# Exploring nanobody substitutions against a copper-binding protein

The target is a four-helix bundle copper-binding protein from Pseudomonadota.

Target sequence: MPHEAKCPCKSNHEKENDMNRREMLMGVAAAAATITTGRAFAESHEHMDHTHMAHDHVSNPNQKLIDAAADCVSKAQLCLSHCIVSMGKGETDLAACANSASQVEATCATLQKLAALNSKRLAAYAKVAMDICKDCEEECKKTEKHPECKACMEACAACYKECKKLVG

Starting nanobody, numbered sequentially along the chain: QLQLVESGGGLVQPGGSLRLSCEASGFTSSNSLDGWYRQAPGKQRELVAYIFNESNIEYADSVKGRFTISRDNAKNTVYLQMNSLRPEDTAIYYCAKLLFYSGPEGELYWGKGTPVTVSS

Co-folded model of the target and the binder:
């Protein structure tokens, strides 16, 4: 029995992979940038010669934070899964690491999106996010003999650093 | 008093289906990770599936495509729909709840277990 409207949506996401073609077309003509000596300013595309439209997506000023947050999401997911499997085998000392990893996963997923949007609320959110990353780093250090916890610890530390650059 | 009670186990033929339920009582928070584990005779207890939120659901490889975990927070109940059952799925099935934010280290609770036997 199809249960919820959510089930039908899953089959659609496979078809949406074809949307990548449109982005490739935007990226084709990258080559010949250096004829004009003037620098592009504010309204970039209107002043620039044709090369800035090739593969160029506008650089996000928060790209390092975006990358660190994405890595945190990935490593926290793996760490949480590992903790849950291991606790079933009797390693109940992993509950705190699991708790911290679950918070980092949610927090860093949001952090990544706000950073990508350059949200005016980013700095305030990053302030909370850096504390959650620090808590997770400290919990995962206690269980760092598990490679998944060590990787999560390191990702949290890196994300903390990027948040701190943003908030001072 | 915090309790997890499993139900829905029993004897079923290969290829059959069962739906396990785990009703939680005494818990006041819905912020938890809920899981199903199983232990076959003479084997170590293993994870079957867990659910934390709508986008954080995982299954053991041995049950992917056959089992579905879900939960109804209004009823404080977690379900495991088990389809296409095999003799290898014979085990005692336990639900578990890991409470987040209830203490510095989190808290893990276990149910008493419900036996499932898949046999001709």
């Amino acid at each position: 029995m199809p249960h919820e409207a959510k089930c039908p949506c899953k089959s659609n996401h496979e078809k949406e992979n074809d949307m990548n073609r449109r982005e490739m077309l935007m990226g084709v003509a990258a080559a010949a940038a250096t004829i004009t000596t003037g620098r592009a300013f504010a309204e970039s595309h209107e002043h620039m010669d044709h090369t800035h439209m090739a593969h160029d997506h506008v650089s996000n000023p928060n790209q390092k934070l975006i990358d660190a947050a994405a890595d945190c999401v990935s490593k926290a997911q793996l760490c949480l899964s590992h903790c849950i499997v291991s606790m079933g085998k009797g390693e109940t000392d992993l509950a705190a690491c699991a708790n911290s990893a679950s918070q980092v996963e949610a927090t860093c997923a949001t952090l990544q999106k706000l950073a990508a949007l350059n949200s005016k609320r980013l700095a305030a959110y990053a302030k909370v996010a850096m504390d959650i990353c620090k808590d997770c780093e400290e919990e995962c250090k206690k269980t760092e003999k598990h490679p998944e916890c060590k990787a999560c610890m390191e990702a949290c530390a890196a994300c903390y650093k990027e948040c701190k650059k943003l908030v001072g | 008093q915090l309790q997890l009670v499993e139900s829905g186990g029993g004897l079923v033929q290969p290829g059959g289906s069962l739906r396990l339920s785990c009703e939680a009582s005494g818990f006041t928070s819905s912020n938890s990770l809920d899981g199903w584990y199983r232990q076959a005779p003479g084997k170590q207890r293993e994870l079957v599936a867990y659910i934390f939120n709508e986008s954080n659901i995982e299954y053991a490889d041995s049950v992917k495509g056959r089992f579905t975990i879900s939960r109804d927070n209004a009823k404080n109940t977690v379900y495991l729909q088990m389809n296409s059952l095999r003799p290898e799925d014979t085990a005692i099935y336990y639900c578990a709840k890991l409470l987040f934010y209830s203490g510095p280290e989190g808290e893990l609770y276990w149910g008493k277990g419900t036996p499932v036997t898949v046999s001709s």

All structures and outcomes described here are computed predictions that have not been verified by experiment.

## Y50->I/F52->D

Problem: What happens when Y50->I/F52->D replaces two aromatic residues in the binder's CDR2 loop?

Solution: Predicted affinity falls sharply, so the starting design remains the current lead. Binder Y50 rests against target I84, and F52 against target S102, but the variant has no reliable pose. Losing broad rings while adding a charge may be costly.

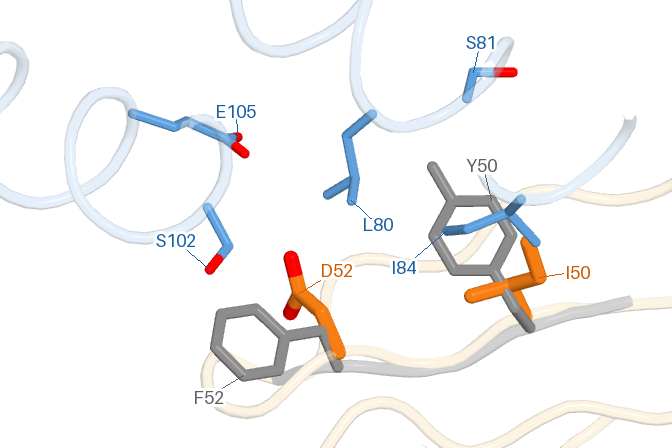
Y50->I/F52->D overlaid on the earlier pose, with old side chains gray, new ones orange, and target residues including I84 and S102 blue. Each close-up shows one of several predicted models, with close polar atoms joined by dashes; the description keeps to bonds found in a majority of the models.

## F100->H/G106->L

Problem: How does F100->H/G106->L in CDR3 fare?

Solution: It is predicted to destabilize the complex severely. Binder F100 originally covers target A98, N99 and S102, while G106 grazes target A95 and N99. No convincing pose emerges, perhaps because histidine is too polar or leucine crowds the loop.

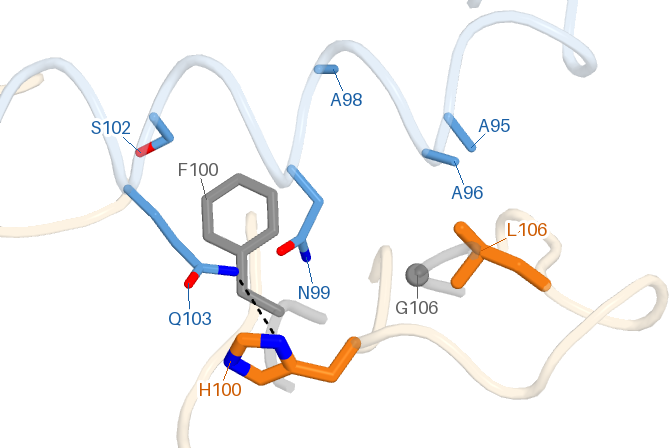
F100->H/G106->L near target A95, A98, N99 and S102.

## Y50->V/F100->W

Problem: What if Y50->V/F100->W shrinks one aromatic side chain and enlarges another?

Solution: This variant is expected to be a much weaker binder. Valine may fall short of target I84, and tryptophan may fit poorly against target A98, N99 and S102. Without a dependable pose, both explanations are guesses.

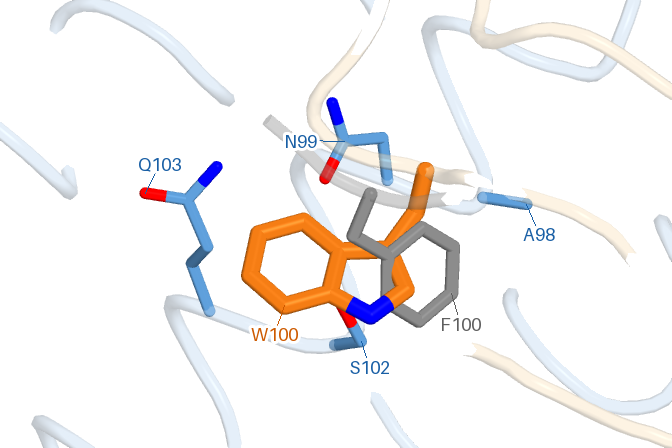
F100->W overlaid on the earlier pose beside target A98, N99 and S102.

## L33->I/Y50->L

Problem: What does L33->I/Y50->L do across CDR1 and CDR2?

Solution: It is predicted to diminish binding greatly. Both original residues touch target I84, and binder L33 also meets target L80. The replacements are hydrophobic, yet the variant cannot be placed reliably, suggesting that shape matters on this patch.

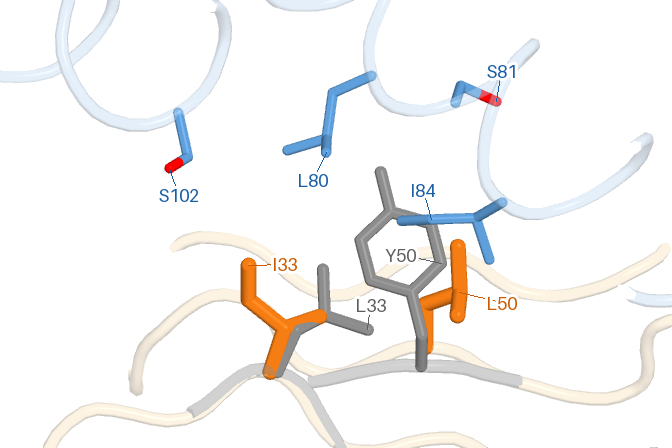
L33->I/Y50->L overlaid on the earlier pose beside target L80 and I84.

## N53->S/E105->G

Problem: How does the binder respond to N53->S/E105->G in CDR2 and CDR3?

Solution: Predicted affinity rises, and this variant becomes the current lead. Binder E105 only brushes target A96, whereas G105 forms a backbone hydrogen bond to target N99. Binder P104 also gains contact with target E139. Glycine's flexibility may let the loop settle against the helix. Position 53 makes no lasting contact before or after, though it could contribute indirectly.

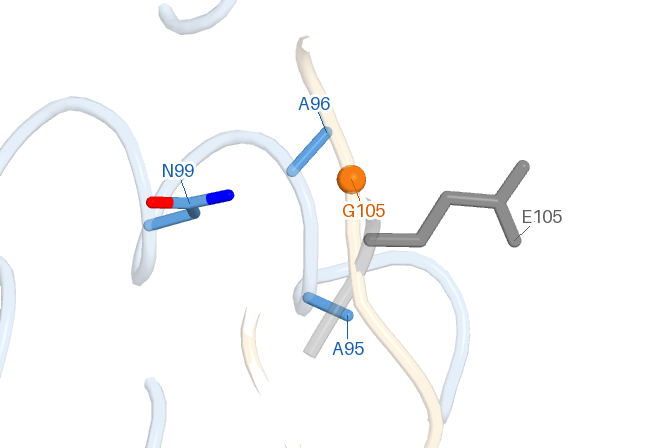
Binder E105->G near target A95, A96 and N99.

## P104->N/L108->Y

Problem: What follows from P104->N/L108->Y in CDR3?

Solution: The variant is predicted to bind far more weakly. In the current lead, P104 leans on target E139 and L108 skims target M87. With no trustworthy new pose, the cause is uncertain, but tyrosine may be too bulky beside that methionine.

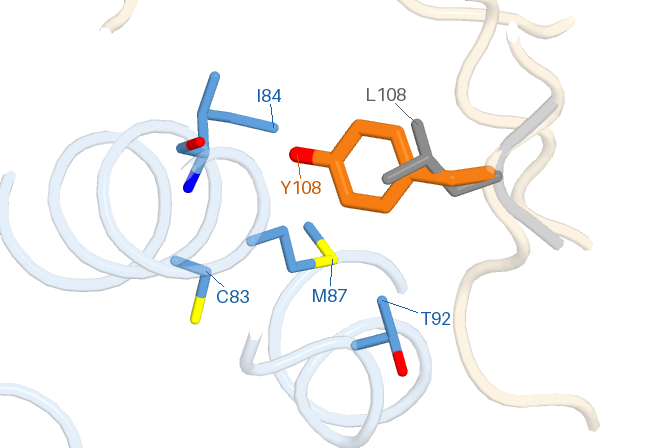
L108->Y overlaid on the earlier pose near target I84, M87 and T92.

## L98->I/F100->W

Problem: Where does L98->I/F100->W, also in CDR3, take the design?

Solution: Predicted affinity drops steeply. Binder L98 sits against target A95, near the helical patch under binder F100, and the variant lacks a credible pose. Isoleucine branches closer to the backbone and tryptophan is larger, so either could spoil the fit.

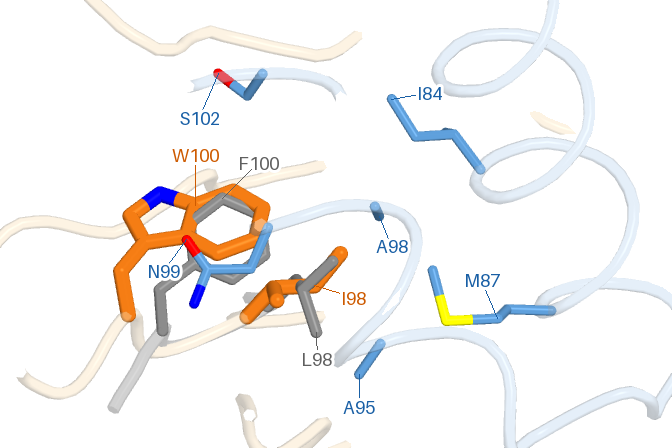
L98->I/F100->W beside target A95, A98, N99 and S102.

## L33->Q/F52->L

Problem: What is the effect of L33->Q/F52->L in CDR1 and CDR2?

Solution: Predicted affinity is about unchanged, and the current lead stays. The positions swap partners: binder 33 leaves target I84 to hydrogen-bond with S102, while binder 52 leaves target S102 for L80 and I84. In the shifted pose, binder E58 gains a hydrogen bond to target S81, but F100 loses target A98 and Y101 loses its backbone bond to target N99. Gains and losses seem to cancel.

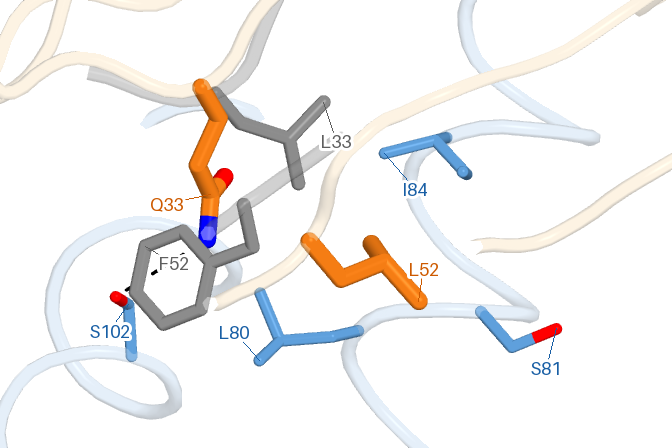
L33->Q/F52->L near target L80, I84 and S102, with the old binder overlaid on the new pose.

## L98->W/G105->Y

Problem: What happens when L98->W/G105->Y adds aromatic rings to CDR3?

Solution: The pair is predicted to destabilize the complex greatly. Binder L98 contacts target A95 and the G105 backbone bonds to target N99, but no clear pose survives their replacement. There may be too little room for such large rings.

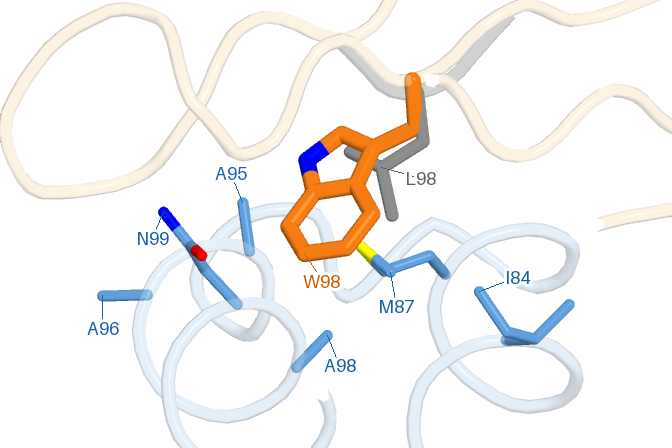
L98->W overlaid on the earlier pose near target M87, A95 and N99.

## S55->G/P104->G

Problem: How do the glycines of S55->G/P104->G play out in CDR2 and CDR3?

Solution: They are predicted to boost binding, and both enter the current lead. Binder position 104 gives up target E139 and lightly touches N99, while position 55 still has no stable contact. The pose moves: binder F52 reaches target L80 and E58 hydrogen-bonds to target S81, although L33 loses target I84 and G103 loses its backbone bond to target N99. More flexible loops may allow a better overall fit.

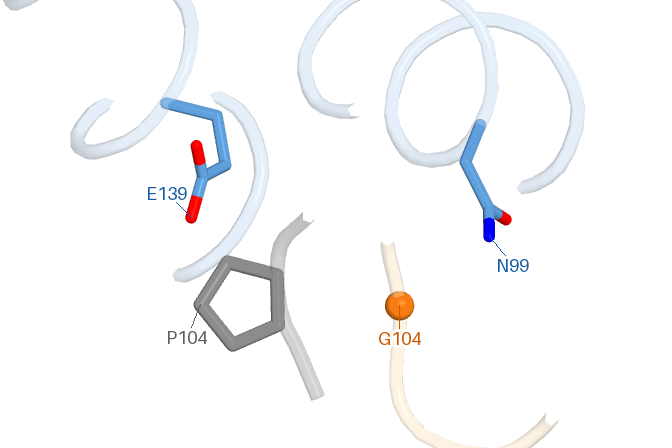
P104->G with target N99 and E139.

## F52->V/Y101->T

Problem: What comes of F52->V/Y101->T, which puts small branched residues in CDR2 and CDR3?

Solution: A weaker binder is expected. Binder F52 lies against target L80 and I84, whereas valine only skims L80 and S102, suggesting it is too short. Binder T101 keeps the backbone bond to target N99. As the pose shifts, binder E58 loses target S81, though L33 regains target I84 and the G104 backbone bonds to target N99.

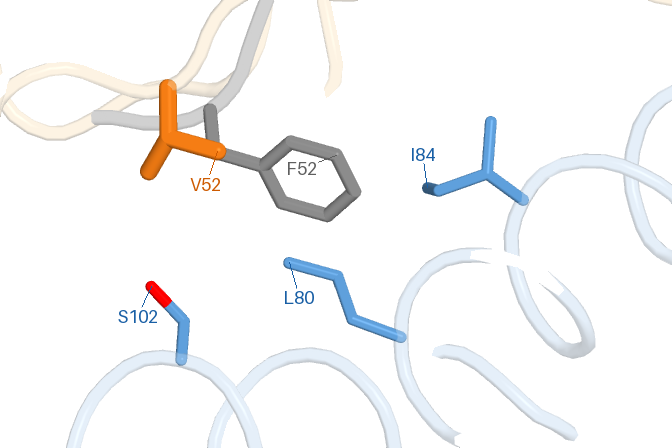
F52->V near target L80, I84 and S102.

## E58->Q/G105->N

Problem: What do the amides of E58->Q/G105->N bring to CDR2 and CDR3?

Solution: Predicted affinity falls. Binder Q58 still hydrogen-bonds to target S81, and N105 retains the backbone bond to target N99, so the contacts do not explain the decline.

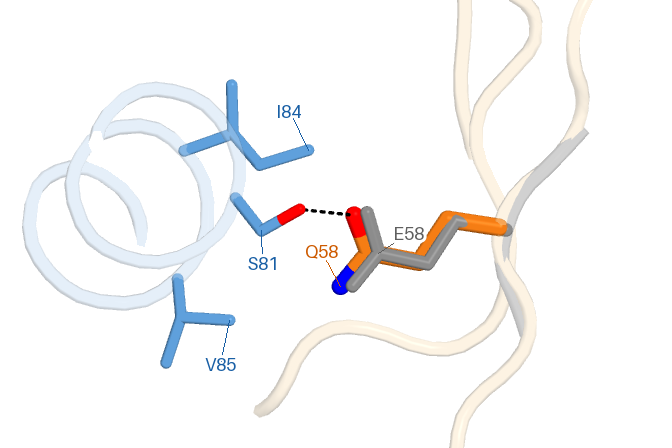
E58->Q beside target S81, I84 and V85.

## Y50->F/F100->H

Problem: How does Y50->F/F100->H fare, with a ring kept at each position?

Solution: It is predicted to bind more weakly. Binder F50 still meets target I84, but H100 keeps only target N99, losing A98 and S102. The shifted pose brings binder L98 onto target A95 and breaks the Y101 backbone bond to target N99. Histidine may cover this helix less well, though its effect is not isolated.

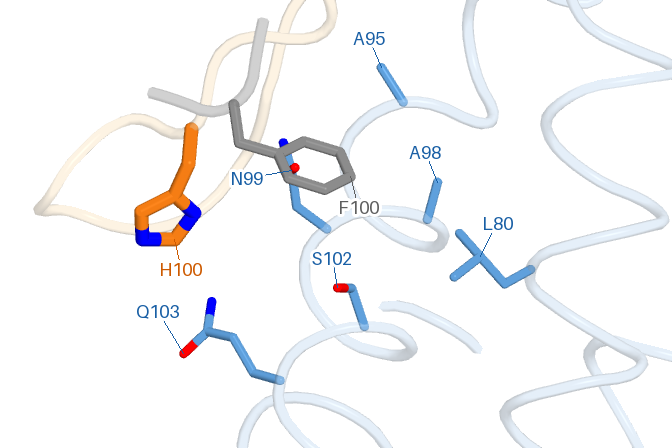
F100->H beside target A98, N99 and S102.

## E58->G/Y101->F

Problem: What if E58->G/Y101->F removes polar groups from CDR2 and CDR3?

Solution: These substitutions are predicted to diminish binding. Glycine loses the hydrogen bond to target S81, a plausible cost, while binder F101 preserves the backbone bond to target N99. The pose also changes, with binder L33 gaining target I84 and Q44 leaving target K89.

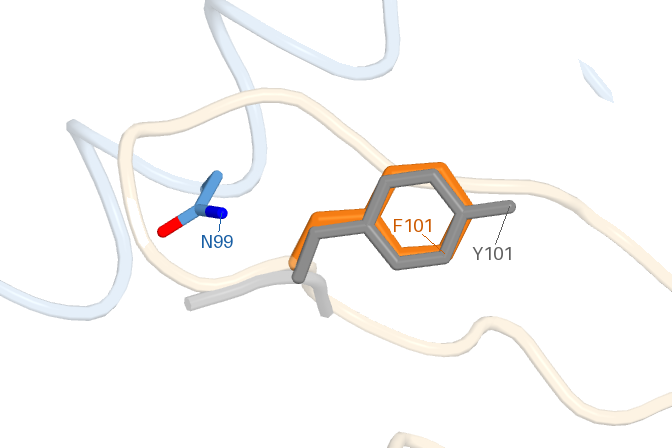
Y101->F with target N99.

## L99->I/L108->M

Problem: What results when L99->I/L108->M replaces two CDR3 leucines?

Solution: The pair is predicted to stabilize the complex and joins the current lead. Binder position 99 has no persistent contact either way, and M108 rests on target M87 as leucine did. Flexible methionine might fit more snugly, but the contacts leave the gain unexplained.

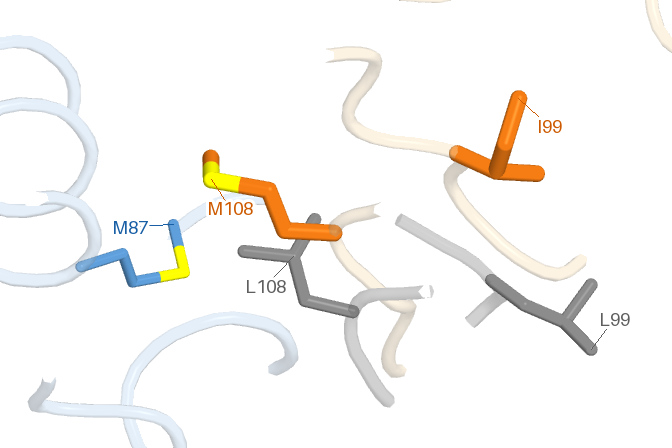
L99->I/L108->M with target M87.

## N56->I/G105->E

Problem: How does N56->I/G105->E, in CDR2 and CDR3, affect the binder?

Solution: Predicted affinity falls. Binder position 56 loses its faint contact with target E105, while the binder's own E105 keeps the backbone bond to target N99. The pose shifts: binder F52 trades target L80 for S102, L33 gains target I84, and the G104 backbone bonds to target N99. Losing glycine's flexibility may contribute.

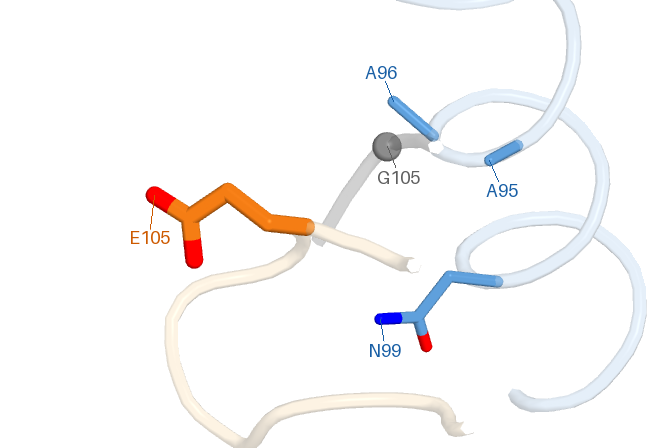
Binder G105->E near target A95, A96 and N99.

## The resulting design

The best design carries N53->S/S55->G/L99->I/P104->G/E105->G/L108->M. It is predicted to bind far more tightly than the starting nanobody, with a confidently modelled interface.

Final sequence: QLQLVESGGGLVQPGGSLRLSCEASGFTSSNSLDGWYRQAPGKQRELVAYIFSEGNIEYADSVKGRFTISRDNAKNTVYLQMNSLRPEDTAIYYCAKLIFYSGGGGEMYWGKGTPVTVSS

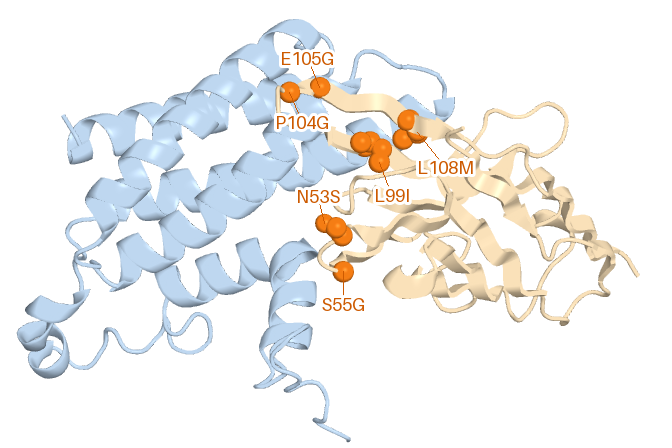
The final complex, with the target pale blue, the binder pale orange, and side chains that differ from the start as orange spheres.

## What this target wants from a binder

The predictions favor hydrophobic cover for the target's helices. Binder L33 and F52 meet target L80, L47 and Y50 meet target I84, and L98 and M108 meet target M87. Binder F100 spans target A98, N99 and S102. In the framework, Y37 and W110 rest on target G88, and Q44 on target K89.

Hydrogen bonds complete the interface: binder Y37 to the target I84 backbone, E58 to target S81, and the Y101 and G105 backbones to target N99.

Because substitutions come in pairs, preferences at single positions are inferences. The predictions favor keeping binder Y50, E58, L98 and F100, with phenylalanine or possibly leucine at 52, glycines at 104 and 105, and a flexible hydrophobic side chain at 108. They disfavor aliphatic residues at 50, valine or aspartate at 52, histidine or tryptophan at 100, and bulky rings at 98, 105 or 108.